User: The target is head decoration protein.

Target sequence: MSTLAGTSTDAYTPRELFAGDAPVLTNAYTFAAAQTLAINSIVAFNTSGELVEWVPGAADSTATAVGITCEAVDTTSGAAVNPIYEGGYFNTDALNWPDGTTAAQKQAAFVGTAIHHRTLGYSG

Starting minibinder: QSAPRFYAERIREGKDNLPYLLLAILREVVRSRDSERRKEYIRLAREVFDRLSEEQKREAWEVAKKDGGAQYGLDVETFEEFLRRVREILQ

Backbone model:
């Protein structure tokens, strides 16, 4: 048995966040009030330029995914600045997609951004 | 998505801005596909809504308008439409 600490990475894991060696870009932006988001959640700008959770299929700017939360976000005490990934190559299955997001919606998410993603295959 | 118990504890503690807490719970209702979890979120949202003054209900509407009503499942064109939709979600 070779070293076990961190060396299990030679096997596929379904929760690996990154899907490649591409550089990761992060930045910090104001999140709107009333947001309770888990880590790796999908975010979009509202019409005031603050981040909210992405809403696939919405008729406004919140339908346009622009980032992924680097950590949990809680703005129930008011708007606050939090980090996001705004670029990189991510594992689709590690992202915290809203329930009911279709494969087509995931594929179309982040179009026009520096964020790319794909599934990491697994034996099923 | 935060579990219903998380919101139940926040309601009991009484330290949050109630309009913001209402909206956060309404987003959980919209996101939930599981009927039992959705029922729990609805119950919690109703508890918060019933505590809101008229002014706080207007504050919730203004925040929802700023954030985009879609994430909350709300019609935000007017305050009356906002209230009608919130009450519809809460049954």
């Amino acid at each position: 048995m070779s070293t076990l600490a961190g060396t299990s990475t030679d096997a596929y894991t379904p929760r690996e966040l990154f899907a490649g060696d591409a550089p990761v870009l992060t930045n910090a932006y104001t999140f709107a009030a009333a947001q309770t988001l888990a880590i790796n959640s999908i975010v979009a700008f509202n019409t005031s330029g603050e981040l909210v959770e992405w809403v696939p299929g919405a008729a406004d700017s919140t339908a346009t995914a622009v980032g992924i939360t680097c950590e949990a976000v809680d703005t129930t005490s008011g708007a606050a600045v939090n980090p996001i990934y705004e670029g990189g190559y991510f594992n689709t299955d590690a992202l915290n997609w809203p329930d009911g997001t279709t494969a087509a919606q995931k594929q179309a998410a982040f179009v026009g951004t520096a964020i790319h993603h794909r599934t990491l295959g697994y034996s099923g | 998505q935060s579990a219903p118990r998380f919101y139940a504890e926040r309601i009991r503690e009484g330290k949050d801005n109630l309009p913001y807490l209402l909206l956060a719970i309404l987003r959980e209702v919209v996101r939930s596909r599981d009927s039992e979890r959705r029922k729990e979120y609805i119950r919690l949202a109703r508890e918060v809504f019933d505590r809101l003054s008229e002014e706080q209900k207007r504050e919730a509407w203004e925040v929802a308008k700023k954030d985009g009503g879609a994430q909350y499942g709300l019609d935000v064109e007017t305050f009356e439409e906002f209230l009608r939709r919130v009450r519809e979600i809460l049954q």

Model: Every structure and binding effect discussed here is predicted by computation, not measured.

User: What happens with R10K and Y20N in the binder?

Model: R10, in helix 1, forms a salt bridge with target D74 and a hydrogen bond to target T76. Y20, in helix 2, lies across target loop residues A33, A34, T76, S77 and G78. The pair is predicted to be strongly advantageous, and this variant becomes the incumbent. K10 keeps the arginine's interactions and also rests against target T76. N20 touches target A34 and T76 and hydrogen-bonds to the latter's backbone. A compact polar residue may suit these loops better than a ring, though the substitutions are not separated here.

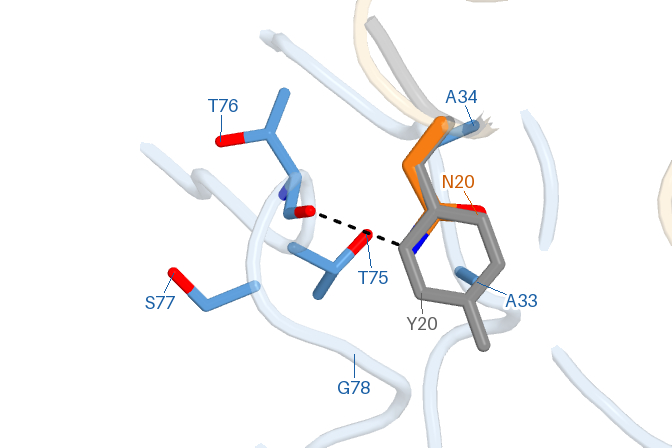
Y20N beside target A33, A34 and T75 to G78, with the old side chain gray, the new one orange and target residues blue. Each close-up shows one of several predicted models, with close polar atoms joined by dashes; a bond that most other predictions lack is treated as absent in the text.

User: What about Y7F with K66L?

Model: Y7, in helix 1, touches and hydrogen-bonds to target T36. K66, in helix 4, pairs with target E50, while its backbone bonds to target N46 and S48. The calculation strongly disfavors this variant, so the incumbent stays. F7 still touches the threonine but has no hydroxyl to bond with it, and L66 retains only the backbone bond to target N46. Removing either polar group could account for the loss.

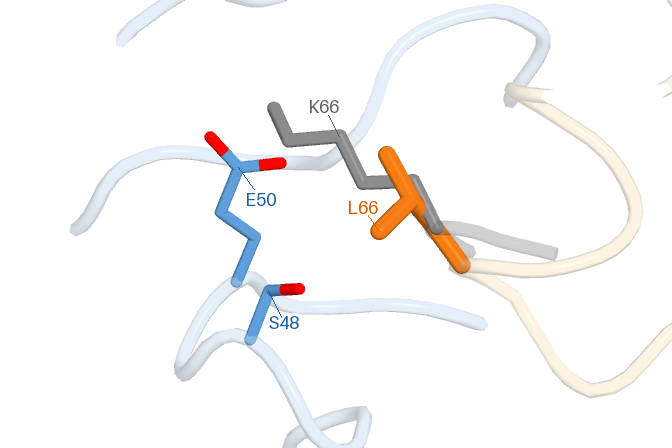
K66L with target S48 and E50.

User: How do Y7Q and A70I fare?

Model: Y7 bonds to target T36, while A70, in a binder loop, only grazes target V55 and A58. The combination is predicted to be highly damaging and is dropped. Neither new residue holds a lasting contact. Glutamine can hydrogen-bond but may lack the tyrosine's reach and packing surface, although the isoleucine could also contribute.

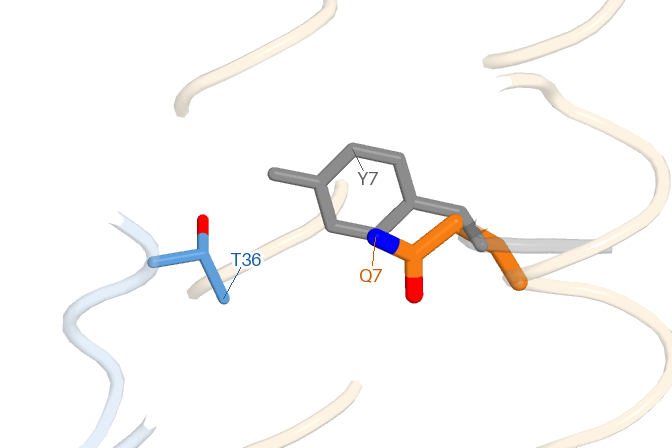
Y7Q with target T36.

User: What does E36G do?

Model: Binder E36, in helix 3, has no persistent contact with the target. The substitution is predicted to be neutral and is not carried forward. Glycine makes no contact either, consistent with a position outside the interface.

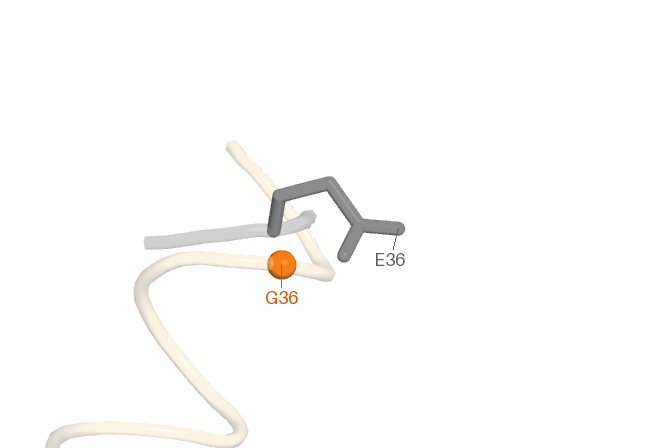
E36G, with no target residue near enough to draw.

User: And Y72L?

Model: Y72, in a binder loop, hydrogen-bonds to target Q35. By the model, this variant is less likely to bind, and the incumbent stands. L72 loses touch with the target, and binder R27 gives up its bonds to target T36 and E53. New hydrogen bonds from binder Q1 and Q71 apparently do not compensate.

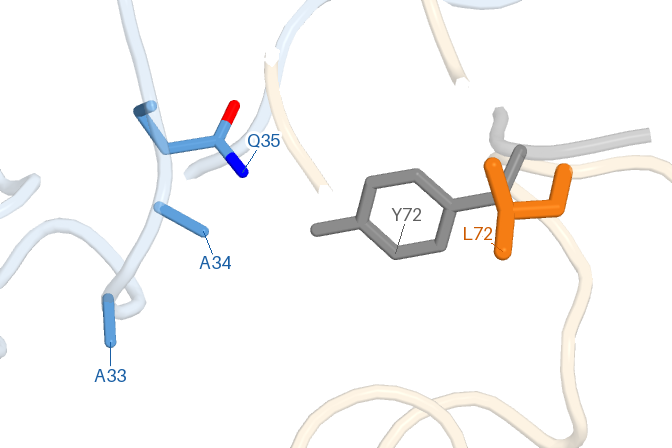
Y72L with target A33, A34 and Q35.

User: What comes of Q1A plus R31Q?

Model: Q1, at the binder's N terminus, brushes target A38 and D99, and R31, in helix 2, forms a salt bridge with target E53. The pair is predicted to be deleterious and is set aside. A1 makes no lasting contact, Q31 replaces the salt bridge with a hydrogen bond, and binder K66 loses its backbone bond to target N46. Less positive charge beside the glutamate is a plausible cause, though it is not isolated.

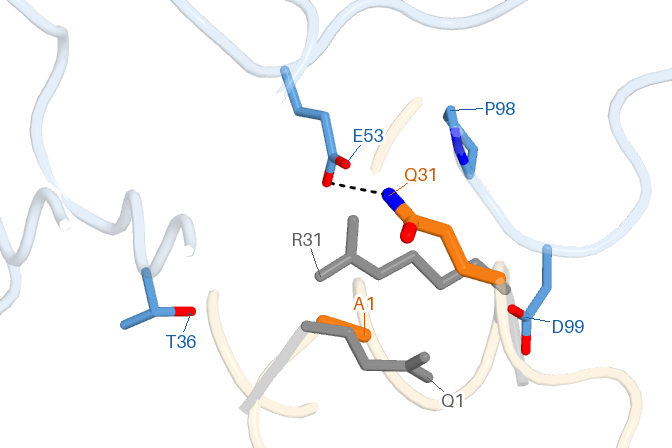
R31Q and Q1A with target T36, E53, P98 and D99.

User: How about E28R?

Model: E28, in helix 2, has only marginal contact with target T36. The calculation favors the substitution, making this variant the incumbent. R28 forms a salt bridge with target E53. Binder R27 also settles against that glutamate while losing its bond to the backbone of target T36, and binder Q1 meets target L37. The charge reversal probably helps by placing a cation within reach of an acidic side chain.

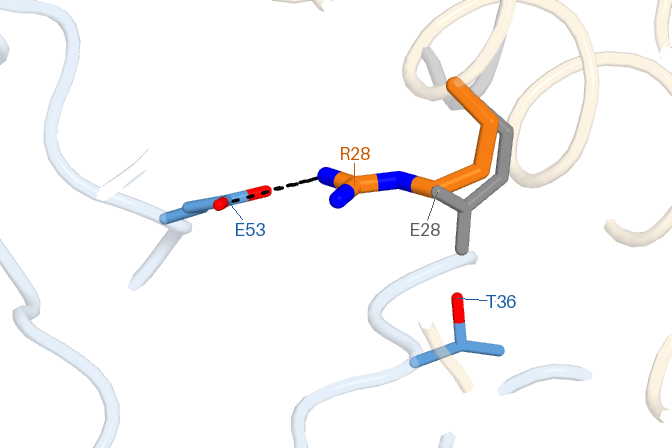
E28R with target T36 and E53.

User: What is the effect of D67E?

Model: D67, in helix 4, touches target A32, bonds through its backbone to target N46, and sits near the like charge of target E50. The substitution is predicted to be damaging and is not kept. E67 adds packing and a hydrogen bond at target A33, and binder R31 regains its salt bridge with target E53. However, the bonds from binder K66 to target N46 and from binder Y72 to target Q35 disappear. The longer acid may gain its contacts at its neighbors' expense.

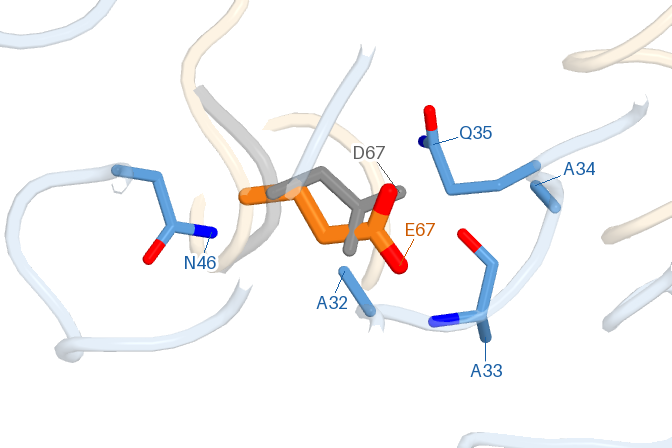
D67E with target A32 to Q35 and N46.

User: And N20F?

Model: N20 rests against target A34 and T76 and bonds to the threonine's backbone. This variant is much less likely to bind, by the model, so asparagine stays. F20 spreads over the same target residues as the original tyrosine but cannot make that hydrogen bond, and binder K10 no longer packs against target T76. A well-placed polar interaction seems to matter more here than broad coverage.

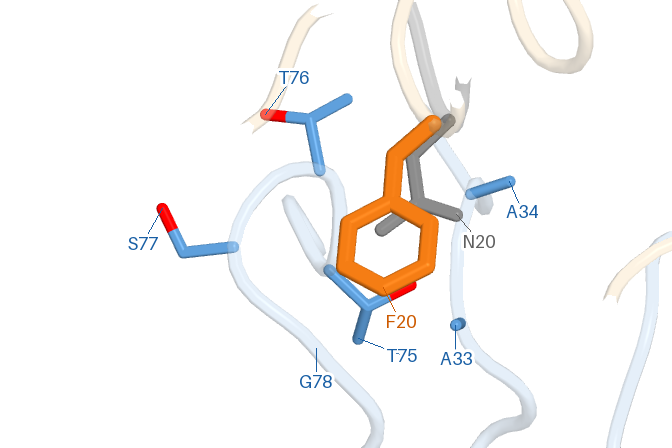
N20F with target A33, A34 and T75 to G78.

User: What about A3L, R31Y and D67N together?

Model: A3, in helix 1, has no stable target contact. In the incumbent, R31 bonds to the backbone of target W54 and touches target P98, while D67 contacts target A32 and N46, close to target E50. The combination is predicted to be beneficial and becomes the incumbent. L3 remains out of contact, Y31 leans on target V55, and N67 touches target V52 and bonds to the backbone of target A33. Binder R27 shifts from target A34 and Q35 to the backbone of target E53 and W54, and binder R28 gains a bond to the backbone of target T36. Removing a negative charge near target E50 may relieve repulsion, but no single substitution can take the credit.

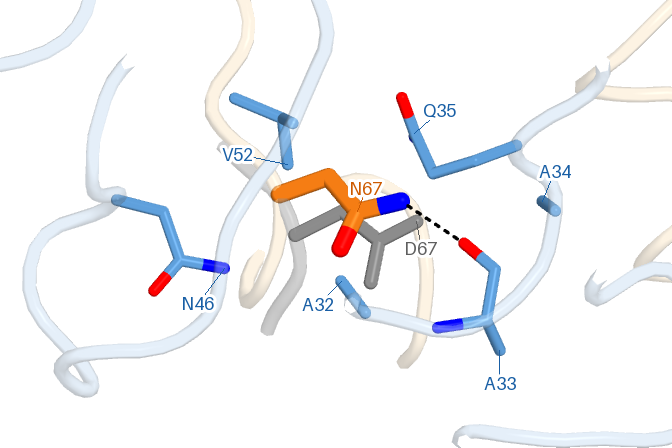
D67N with target A32 to Q35, N46 and V52.

User: How does a variant with K15E, Y31F and K66Q compare?

Model: K15, in a binder loop, makes no sustained contact. Y31 touches target V55, and K66 engages target N46, S48 and E50. These substitutions are predicted to be tolerated, with no clear gain, so the incumbent remains. E15 reaches target T76, F31 preserves the ring's packing, and Q66 keeps only the backbone bond to target N46. Either the lysine's salt bridge is dispensable here or the other changes offset its loss.

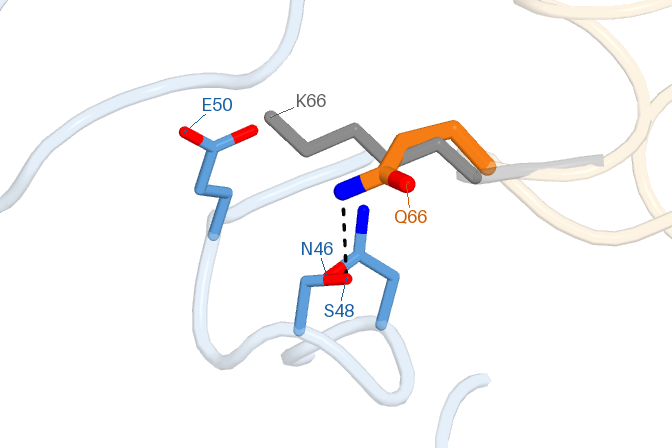
K66Q with target N46, S48 and E50.

User: What follows from Y7R and L21M?

Model: Y7 packs and hydrogen-bonds at target T36, and L21, in helix 2, skims target T76. The calculation disfavors the pair, and it is discarded. R7 finds no stable partner. M21 and binder N17 now pack against target T76, while binder K10 stops doing so. Losing the tyrosine is a likely cause, since every variant replacing it fares worse, although each also carries another substitution.

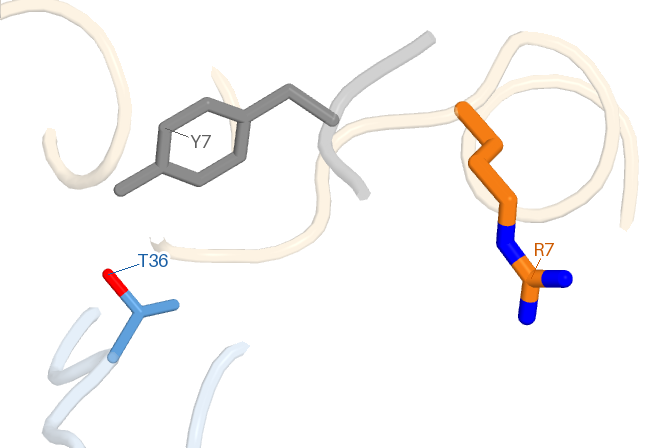
Y7R with target T36.

User: What about K10R, N20R and R33H?

Model: K10 engages target D74 and T76, N20 sits against target A34 and T76, and the binder's loop residue R33 contacts target D99 and G100. The set is predicted to be severely deleterious, leaving the incumbent in place. The model cannot place this binder reliably, so there are no contacts to explain the result. Crowding by R20 would fit the poorer showing of other large residues there, but that is conjecture.

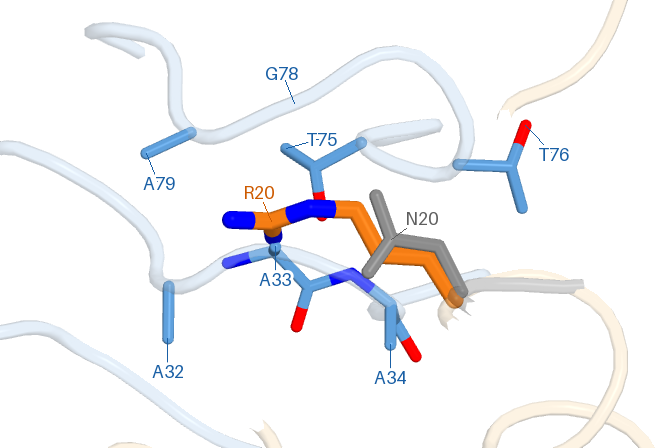
N20R, overlaid on the incumbent's pose, with target A32 to A34, T75, T76, G78 and A79.

User: How does L23E fare?

Model: L23, in helix 2, only just reaches target A34. The model rates this variant less likely to bind, and it is not adopted. E23 packs against that alanine, but binder R27 loses its salt bridge with target E53 and its bonds to the backbone of target E53 and W54. An acid one helical turn away may draw the arginine from its partners.

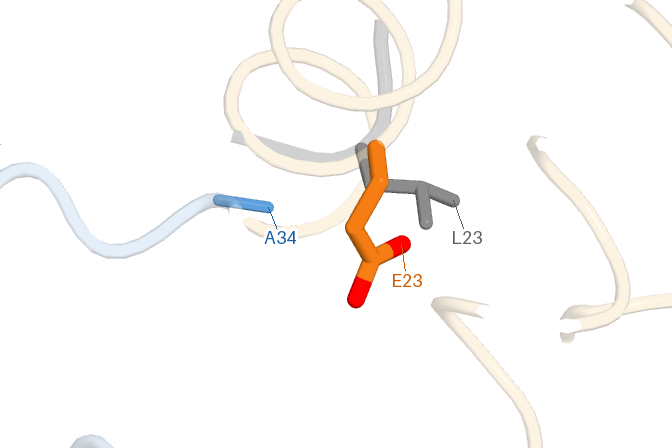
L23E with target A34.

User: And V63W?

Model: V63, in helix 4, lightly contacts target A33 and A34. The substitution is strongly disfavored by the calculation, so valine is retained. W63 presses against target A33, while binder K66 loses its hold on target N46, S48 and E50. The bulky indole probably pushes this part of the helix away from the target.

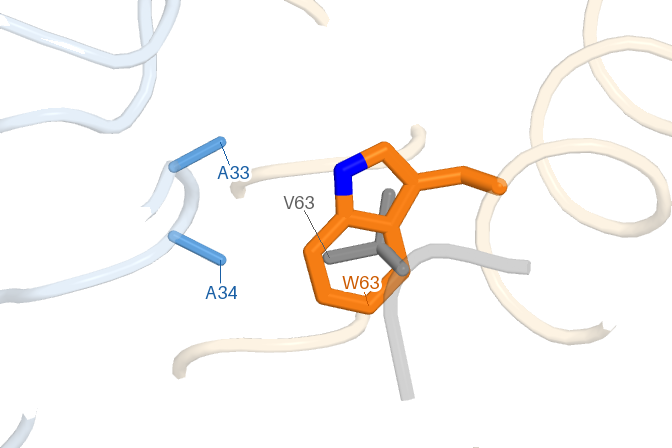
V63W with target A33 and A34.

User: What does A24H do?

Model: A24, in helix 2, lies just at the edge of contact with target A34, T36 and T76. Histidine is predicted to be very damaging, and the incumbent is unchanged. No dependable bound arrangement emerges, so the cause is uncertain. With target loops close by, there may be room only for a small side chain.

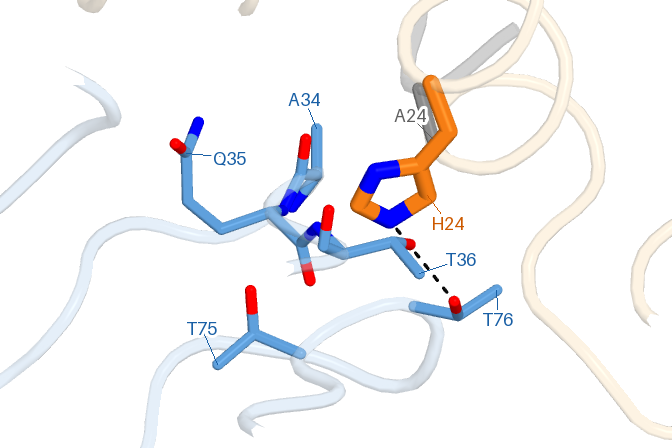
A24H with target A34 to T36, T75 and T76.

User: What happens with Q71R?

Model: Q71, in a binder loop, touches target V52 and bonds to the backbone of target E53. The substitution is predicted to be deleterious and is left out. R71 keeps those interactions and reaches target V55, and binder F6 meets target D74, but binder R27 loses its bond to the backbone of target E53. Competition between the arginines is possible, though the contacts do not clearly explain the result.

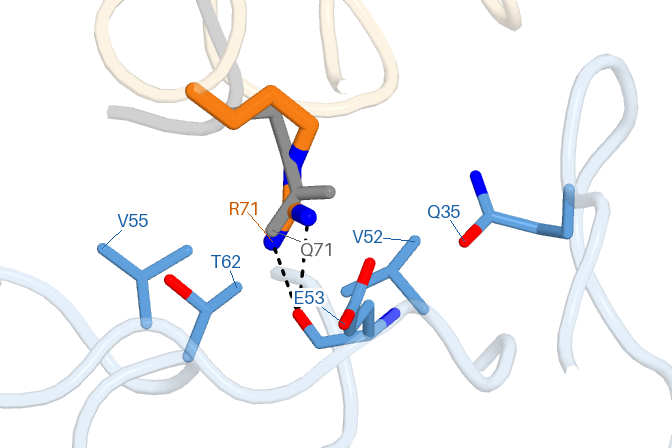
Q71R with target Q35, V52, E53, V55 and T62.

User: Which design comes out best overall?

Model: The incumbent carrying A3L, R10K, Y20N, E28R, R31Y and D67N does. By the model, it is far more likely to bind than the starting design, and its interface is predicted with confidence.

Final sequence: QSLPRFYAEKIREGKDNLPNLLLAILRRVVYSRDSERRKEYIRLAREVFDRLSEEQKREAWEVAKKNGGAQYGLDVETFEEFLRRVREILQ

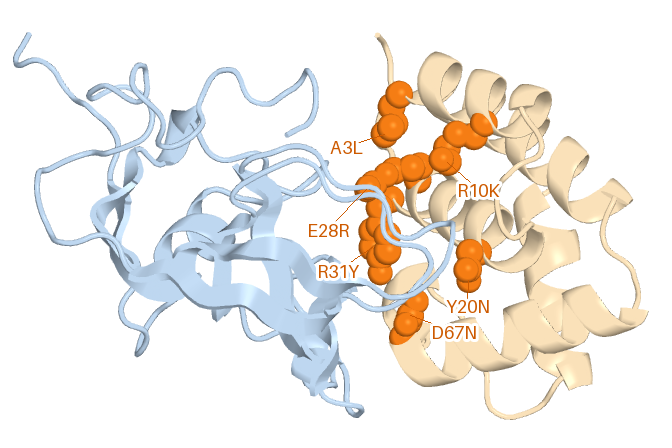
The whole final complex, with the target pale blue, the binder pale orange and side chains that differ from the start as orange spheres.

User: What does this target want from a binder?

Model: The predictions favor well-placed polar groups supported by modest packing. At target T36, they favor binder Y7, offering both a ring and a hydroxyl, with F6 alongside. Around target D74 and T76, they favor a positive residue at binder position 10 and a small amide at position 20 that can bond to the target backbone.

Target E53 is best met by binder R27 and R28. The preferred design also sets binder Y31 against target V55, the neutral amides of binder N67 and Q71 against target V52, and binder R33 against target D99 and G100. Binder K66 pairs with target E50, although glutamine there is tolerated in one combination.

The predictions argue against bulk at binder positions 20, 24 and 63, glutamate at 23 or 67, arginine at 71, and variants that give up Y7 or Y72. Above all, they tend to disfavor new contacts that come at the cost of existing hydrogen bonds and salt bridges.